The target is a DUF4286 domain-containing protein from Bacteroidales.

Target sequence: MIIFNTTYHADNARKDEFIGWLKESYIPTVLEHGLLQEPQLTRIFADNEEEGTSLSLQFKSPDTQALERWHEECGEALLAEMQKRFGDQVLGFSTLLEVIDL

Starting antibody Fv, with VH and VL each numbered sequentially: VH: QVQLVQSGAEVKKPGASVKVSCKASGYTLKTGSINWVRQAPGQGLEWMGEIFIIPNITYYDEKFQGRVTMTRDTSISTAYMELSRLRSDDTAVYYCAREIYRSGYRSDYWGQGTTVTVSS VL: DIQMTQSPSFLSASVGDRVTITCRASQSISNWLAWYQQKPEKAPKRLIYKASTLQSGVPSRFSGSGSGTEFTLTISSLQPEDFATYYCQQDNNYPLTFGQGTKLEIK

This is the structural model for those sequences.
Amino acid sequence: MIIFNTTYHADNARKDEFIGWLKESYIPTVLEHGLLQEPQLTRIFADNEEEGTSLSLQFKSPDTQALERWHEECGEALLAEMQKRFGDQVLGFSTLLEVIDL
Amino acid sequence: QVQLVQSGAEVKKPGASVKVSCKASGYTLKTGSINWVRQAPGQGLEWMGEIFIIPNITYYDEKFQGRVTMTRDTSISTAYMELSRLRSDDTAVYYCAREIYRSGYRSDYWGQGTTVTVSS
Amino acid sequence: DIQMTQSPSFLSASVGDRVTITCRASQSISNWLAWYQQKPEKAPKRLIYKASTLQSGVPSRFSGSGSGTEFTLTISSLQPEDFATYYCQQDNNYPLTFGQGTKLEIK
Repeated sequence: MIIFNTTYHADNARKDEFIGWLKESYIPTVLEHGLLQEPQLTRIFADNEEEGTSLSLQFKSPDTQALERWHEECGEALLAEMQKRFGDQVLGFSTLLEVIDL
Repeated sequence: QVQLVQSGAEVKKPGASVKVSCKASGYTLKTGSINWVRQAPGQGLEWMGEIFIIPNITYYDEKFQGRVTMTRDTSISTAYMELSRLRSDDTAVYYCAREIYRSGYRSDYWGQGTTVTVSS
Repeated sequence: DIQMTQSPSFLSASVGDRVTITCRASQSISNWLAWYQQKPEKAPKRLIYKASTLQSGVPSRFSGSGSGTEFTLTISSLQPEDFATYYCQQDNNYPLTFGQGTKLEIK
């Protein structure tokens, strides 16, 4: 079980539009494609919130092969759209997390 | 071996509409986007809009908003651009262009262009 | 909208010359800039994307540099097939915009 996490930093002027786009377009598109599931969108508490808003968007993937296939079939186009819509007012960094049983 | 083949030249009167098709062969329209770019005689390139395959969503240059519609039919690997209420300054060659992402590389494919002439 | 200004608009050069074309954006576009080559009556062809990444199949004599607002396309040793019109394009923000073009002719 892999968690695909992306941390976004959005300019405060665009954060509400970005969250809206994630909820209304990005997340539904990912779920309709079907390889990534169980989205979780959270705000990250930070000391410098006056300079921007940090968000975490997570999906579950069964394995890294499914995630690579998702990138090729869906994710690259969504990233290109995000870049052209928000420019440098939204920056993202992705990490892969492996679930460790407790 | 990947080709984008556009529909043939069109001659139109002012006020009419034109619909240009762009068919992918040797590759299917499953991912990526298609841009539409035009070029008036002796002029530079002008971006008109971009349609994404997934999601099925379109972005237009504001100067064409309300006159342009971009659509796609993935079952026949074809994208369309329709421009309405044509004016003489819409006389141009219209190109479709596709970007595909593969294994860390980006591929750039262009149709041959469709000449649209608007004259009274 | 982000305006893209190329210079020069016209350039005359000889085979073997080193040629430089510049492109300036009206605001920062980070590295989201592409260079296109267009020959008469042909579709454009992308040479460079993300400011400096060479498109597959493009000869290594072509190179791109720059970030922010200033970008350069360089042809290190001009060949007969390089006489064409060159365009820059930004894809940092909608609407996507092209420079006005630089026509490169044989001297």

All structures and binding outcomes here are computed predictions, not measurements.

## Variant 1: VL L96W

VL L96W, in CDR-L3, reduces predicted binding. The leucine rests against target K84, whereas with tryptophan the model finds no reliable binding arrangement. The larger side chain may not fit, and the starting design remains the incumbent.

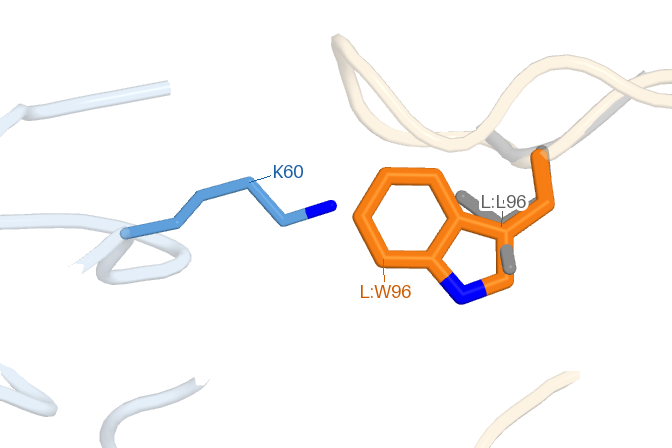
VL L96W with target K60, the old binder overlaid on the new pose (old side chain gray, new orange, target residues blue). Only one of the repeated predictions is pictured each time, with dashes for its possible hydrogen bonds; only those that persist from model to model count as bonds in the text.

## Variant 2: VL N93L

With VL N93L, also in CDR-L3, predicted affinity rises. Asparagine only grazes target residues K84 to G87, while leucine settles against F86 and G87. A nonpolar side chain probably suits this phenylalanine and glycine surface better than an amide does. This variant becomes the incumbent.

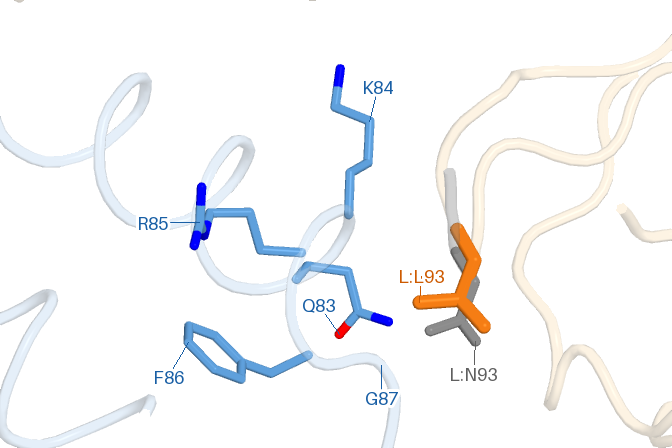
VL N93L with target residues Q83 to G87.

## Variant 3: VL L93Q

VL L93Q is a poorer predicted binder than the incumbent. Glutamine gives up the packing against target F86 and G87 and merely brushes K84. Both amides thus trail leucine, which suggests that the hydrophobic contact matters.

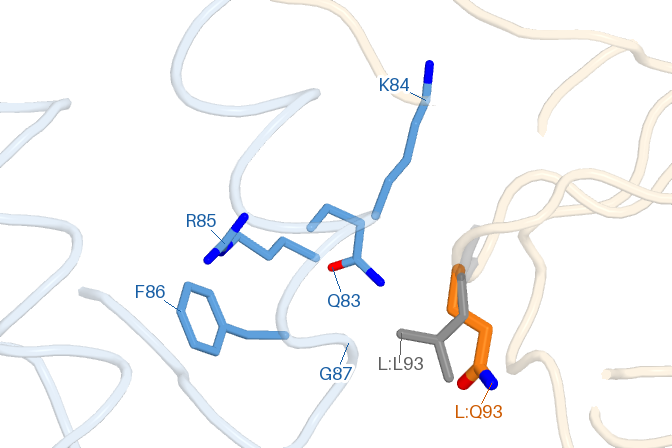
VL L93Q with target residues Q83 to G87.

## Variant 4: VL L93F

VL L93F is predicted to be strongly deleterious. Leucine's fit against target F86 and G87 gives way to a complex that cannot be modeled with confidence. Hydrophobicity alone seems insufficient, perhaps because a rigid ring is too bulky here. Leucine stays.

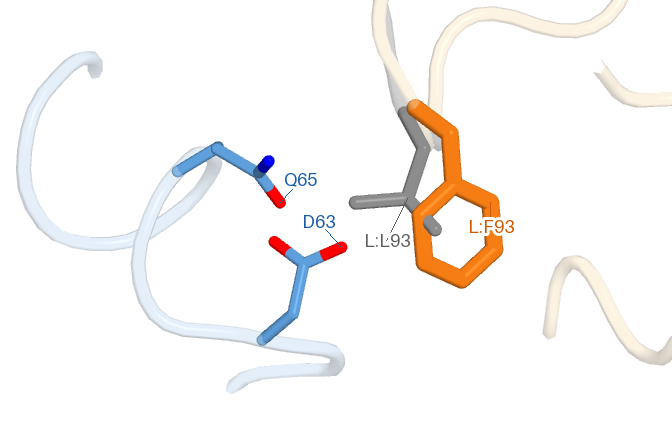
VL L93F with target D63 and Q65, the old binder overlaid on the new pose.

## Variant 5: VL Y94T

Predicted affinity falls sharply with VL Y94T. This CDR-L3 tyrosine lies against target K84, and their backbones share a hydrogen bond. Threonine yields no dependable pose. Although it has the same backbone groups, its short, branched side chain may be unable to replace the ring's packing.

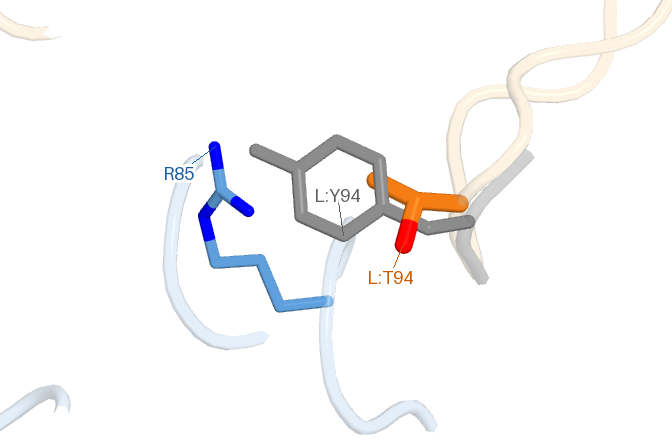
VL Y94T with target R85, the old binder overlaid on the new pose.

## Variant 6: VH P55N

VH P55N, in CDR-H2, greatly improves predicted binding. Proline contacts target T29 and L78. Asparagine keeps the T29 contact, loses L78 and adds a hydrogen bond to E81. Elsewhere, VH I54 now meets target T29, and VH T31 hydrogen-bonds to the backbone of target E73.

Unlike proline, asparagine can donate a hydrogen bond to a carboxylate, and its freer backbone may also let the loop seat better. The mutation joins VL N93L in the incumbent.

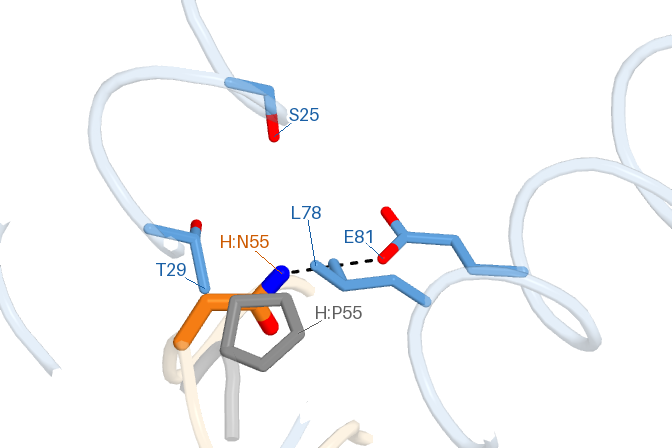
VH P55N with target S25, T29, L78 and E81.

## Variant 7: VH G104N

VH G104N leaves predicted binding essentially unchanged. Neither residue makes a lasting contact with the target from this CDR-H3 position, so the added amide apparently has nothing to engage. The incumbent keeps glycine.

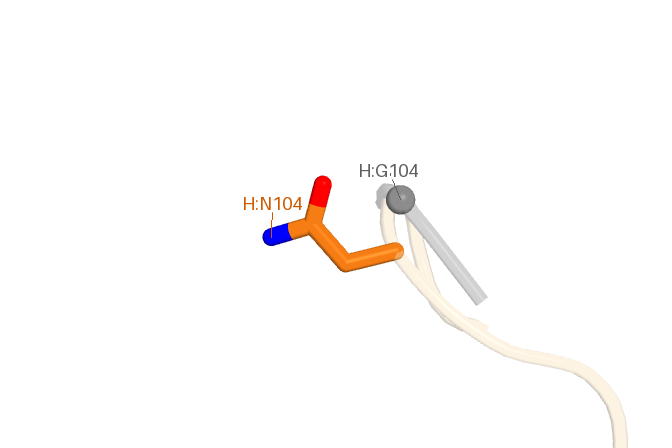
VH G104N, with no target residue near enough to draw.

## Variant 8: VH Y101D

VH Y101D, in CDR-H3, is less likely to bind, by the model. Tyrosine spreads across target E76, A77 and A80 and hydrogen-bonds to K84. Aspartate loses these contacts and brings a negative charge near E76, and the bond from VH T31 to target E73 also disappears. Lost packing and repulsion may both contribute.

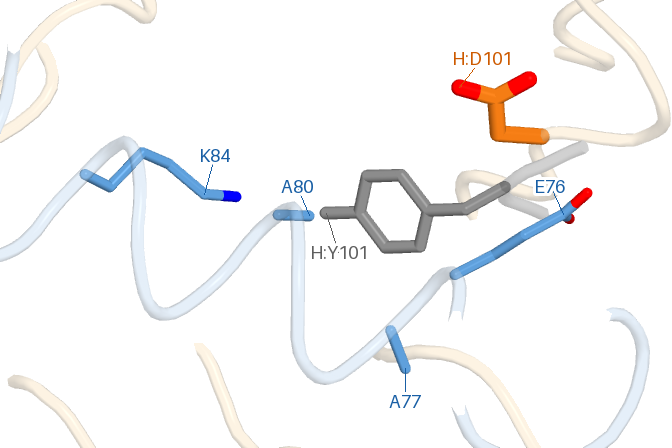
VH Y101D with target E76, A77, A80 and K84.

## Variant 9: VH D108N

VH D108N, in CDR-H3, is predicted to be beneficial. Neither aspartate nor asparagine touches the target consistently, so direct contacts do not explain the gain. Removing the charge could act indirectly. The mutation is carried forward with VH P55N and VL N93L.

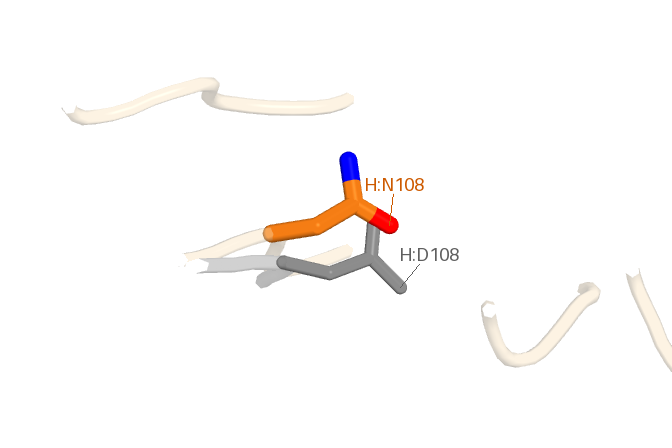
VH D108N, with no target residue near enough to draw.

## Variant 10: VH Y101R

Predicted binding is reduced by VH Y101R. Of tyrosine's contacts with target E76, A77, A80 and K84, arginine preserves only the packing against A80, and it places a positive charge near K84. It does hydrogen-bond to target Q83, and VH F52 gains contact with target A80, but these additions apparently cannot compensate.

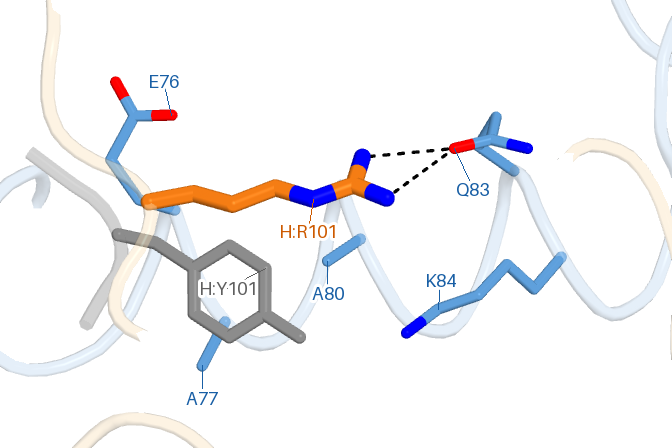
VH Y101R with target E76, A77, A80, Q83 and K84.

## Variant 11: VH Y59R

VH Y59R, in CDR-H2, lowers predicted affinity. Tyrosine lies against target E81 and R85 and hydrogen-bonds to both, a role suited to a hydroxyl that can donate and accept. Arginine loses those interactions and sits near R85, which probably repels it. A new contact between VH F52 and target A80 does not offset the loss.

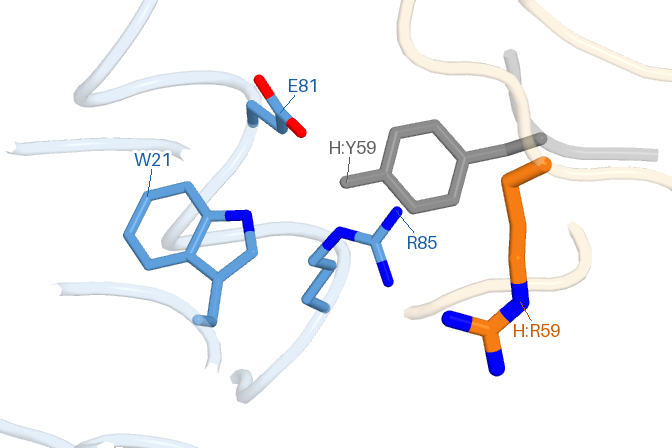
VH Y59R with target W21, E81 and R85.

## Variant 12: VL N92L

VL N92L, in CDR-L3, gives a poorer predicted binder. Asparagine hydrogen-bonds to target Q83 through both its backbone and its side chain. Leucine retains the backbone bond and adds packing against target G87, but that contact seems to be worth less than the lost side-chain bond.

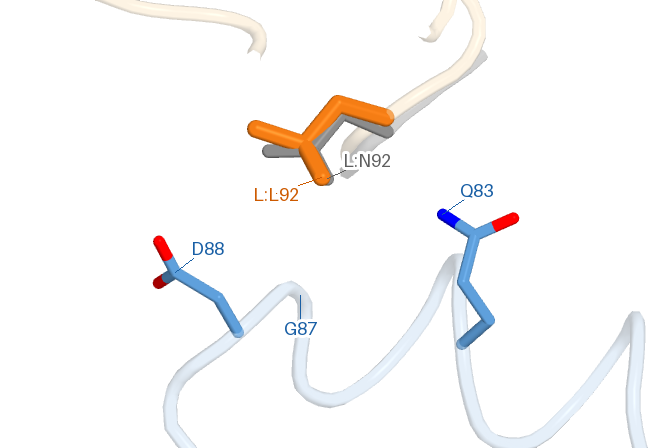
VL N92L with target Q83, G87 and D88.

## Variant 13: VH R106K

VH R106K, in CDR-H3, is predicted to be deleterious. Arginine only skims target A80, and lysine has no persistent target contact. The charge is conserved, and so small a change in contacts does not readily explain the result.

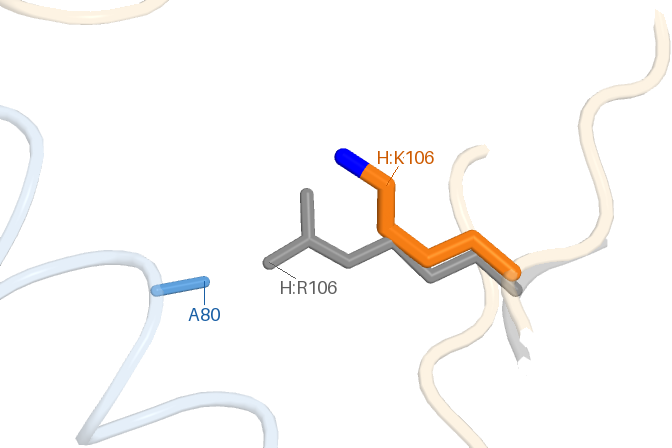
VH R106K with target A80.

## Variant 14: VH G32E

VH G32E, in CDR-H1, is predicted to be roughly neutral. Glycine lightly touches target A77, while glutamate finds no steady partner on the target. VH T31 trades its hydrogen bond to target E73 for packing, VH F52 loses target A77, and VL L93 loses target G87. These shifts have little net effect, and the incumbent stands.

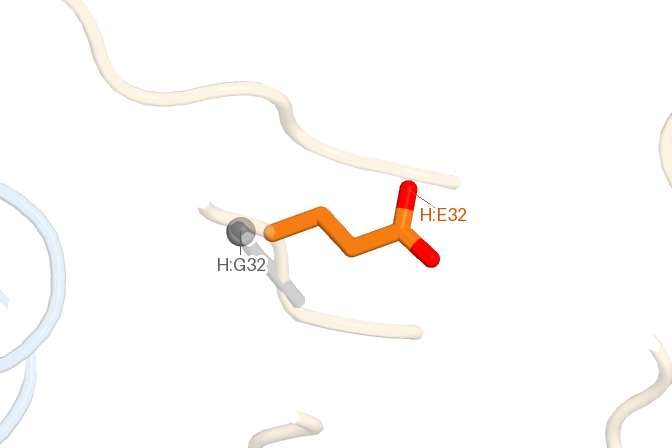
VH G32E, with no target residue near enough to draw.

## Variant 15: VL Y94E

VL Y94E greatly reduces predicted binding. Glutamate keeps the backbone hydrogen bond with target K84 and forms a salt bridge with R85, but it loses tyrosine's packing against both. Meanwhile, VH F52 exchanges target A77 for A80, and VH I57 gains contact with target E81.

Together with VL Y94T, this suggests that the ring's broad surface matters more than a complementary charge. Lysine and arginine have long hydrocarbon stems that an aromatic ring can cover.

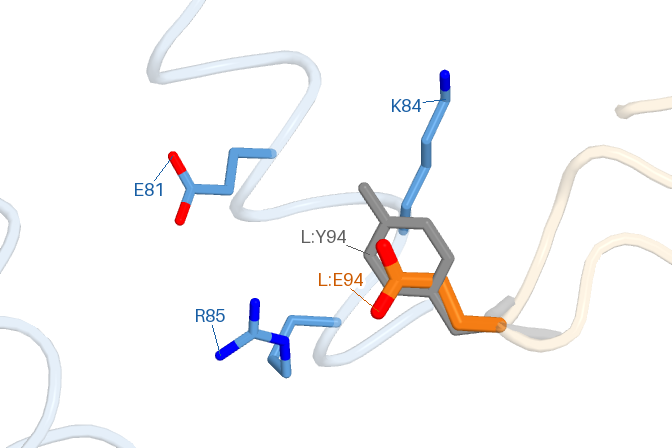
VL Y94E with target E81, K84 and R85.

## Variant 16: VH F52E

By the model, VH F52E is far less likely to bind. This CDR-H2 phenylalanine sits against target A77 and E81, and with glutamate the placement of the binder becomes uncertain. A plausible cause is the exchange of a nonpolar ring for a negative charge beside an acidic target residue.

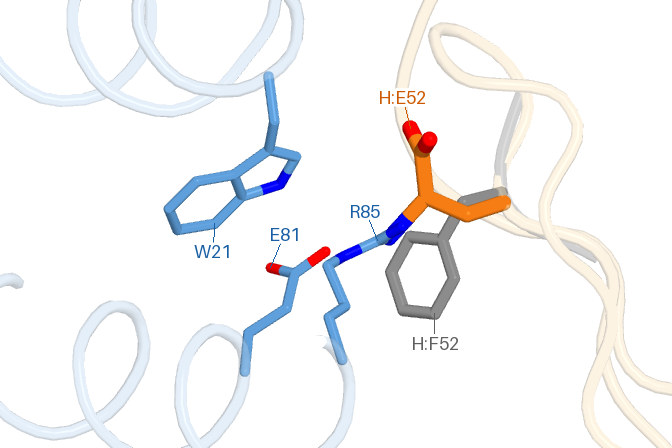
VH F52E with target W21, E81 and R85, the old binder overlaid on the new pose.

## Variant 17: VH E99D

Predicted affinity holds about level with VH E99D, in CDR-H3. The side chain shortens but keeps its charge, and neither version engages the target steadily. The incumbent retains glutamate.

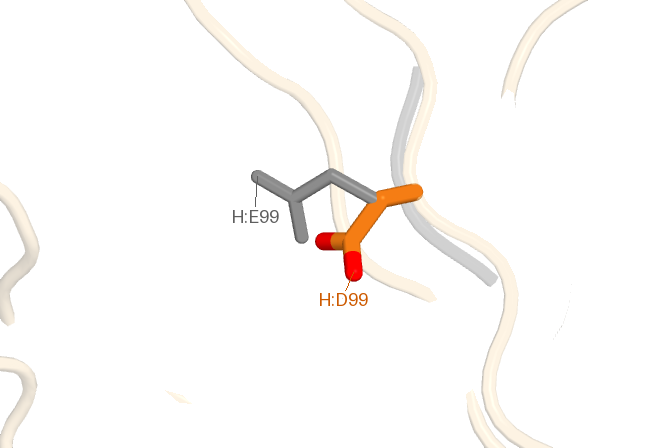
VH E99D, with no target residue near enough to draw.

## Variant 18: VH Y101S

VH Y101S is a much poorer predicted binder. Tyrosine's contacts with target E76, A77, A80 and K84 shrink to a glancing touch on E76. VL Y94 also loses its packing against target R85, although VH T31 gains packing against target E73. Since uncharged serine also does poorly, loss of the tyrosine's contacts is a likelier common cause than repulsion for the three substitutions here.

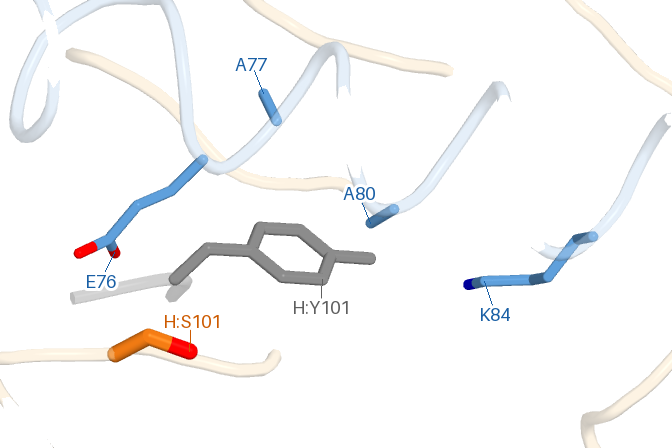
VH Y101S with target E76, A77, A80 and K84.

## The resulting design

The best design overall is variant 9, which combines VH P55N/D108N with VL N93L. It is a far better predicted binder than the starting Fv, and its interface is modeled with confidence.

Final sequences: VH: QVQLVQSGAEVKKPGASVKVSCKASGYTLKTGSINWVRQAPGQGLEWMGEIFIINNITYYDEKFQGRVTMTRDTSISTAYMELSRLRSDDTAVYYCAREIYRSGYRSNYWGQGTTVTVSS VL: DIQMTQSPSFLSASVGDRVTITCRASQSISNWLAWYQQKPEKAPKRLIYKASTLQSGVPSRFSGSGSGTEFTLTISSLQPEDFATYYCQQDNLYPLTFGQGTKLEIK

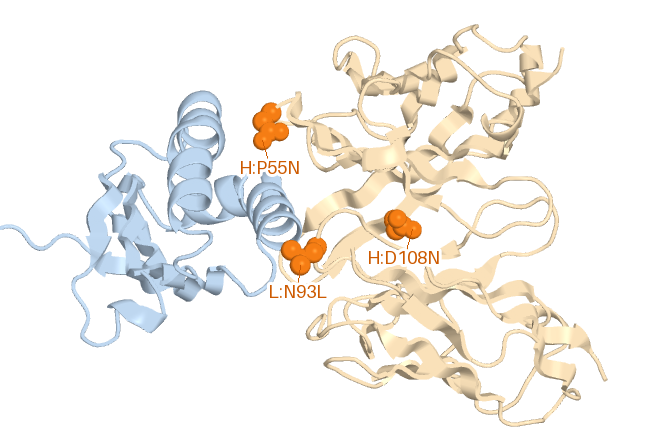
The whole final complex, with the target pale blue, the binder pale orange and the side chains of VH P55N/D108N and VL N93L as orange spheres.

## What the target wants from a binder

The predictions favor aromatic side chains along the target's helical stretch from E76 to R85. VH Y101 covers target E76, A77 and A80, VH F52 covers A77 and E81, VH Y59 spans E81 and R85, and VL Y94 lies against K84 and R85. Every replacement tried for these rings lowers predicted affinity.

Around them, the model prefers asparagine at VH 55 and VL 92, for hydrogen bonds to target E81 and Q83 respectively. It prefers leucine at VL 93, against target F86 and G87, and at VL 96, against target K84. Asparagine is also favored over aspartate at VH 108, for reasons the contacts do not reveal. Salt bridges from VH E50 to target K84 and from VH R102 to target E72 appear in the final model, though no variant tests them.

The predictions argue against enlarging either leucine to an aromatic residue, placing like charges beside target E76, K84 or R85, and giving up a well-packed ring for a single salt bridge or hydrogen bond.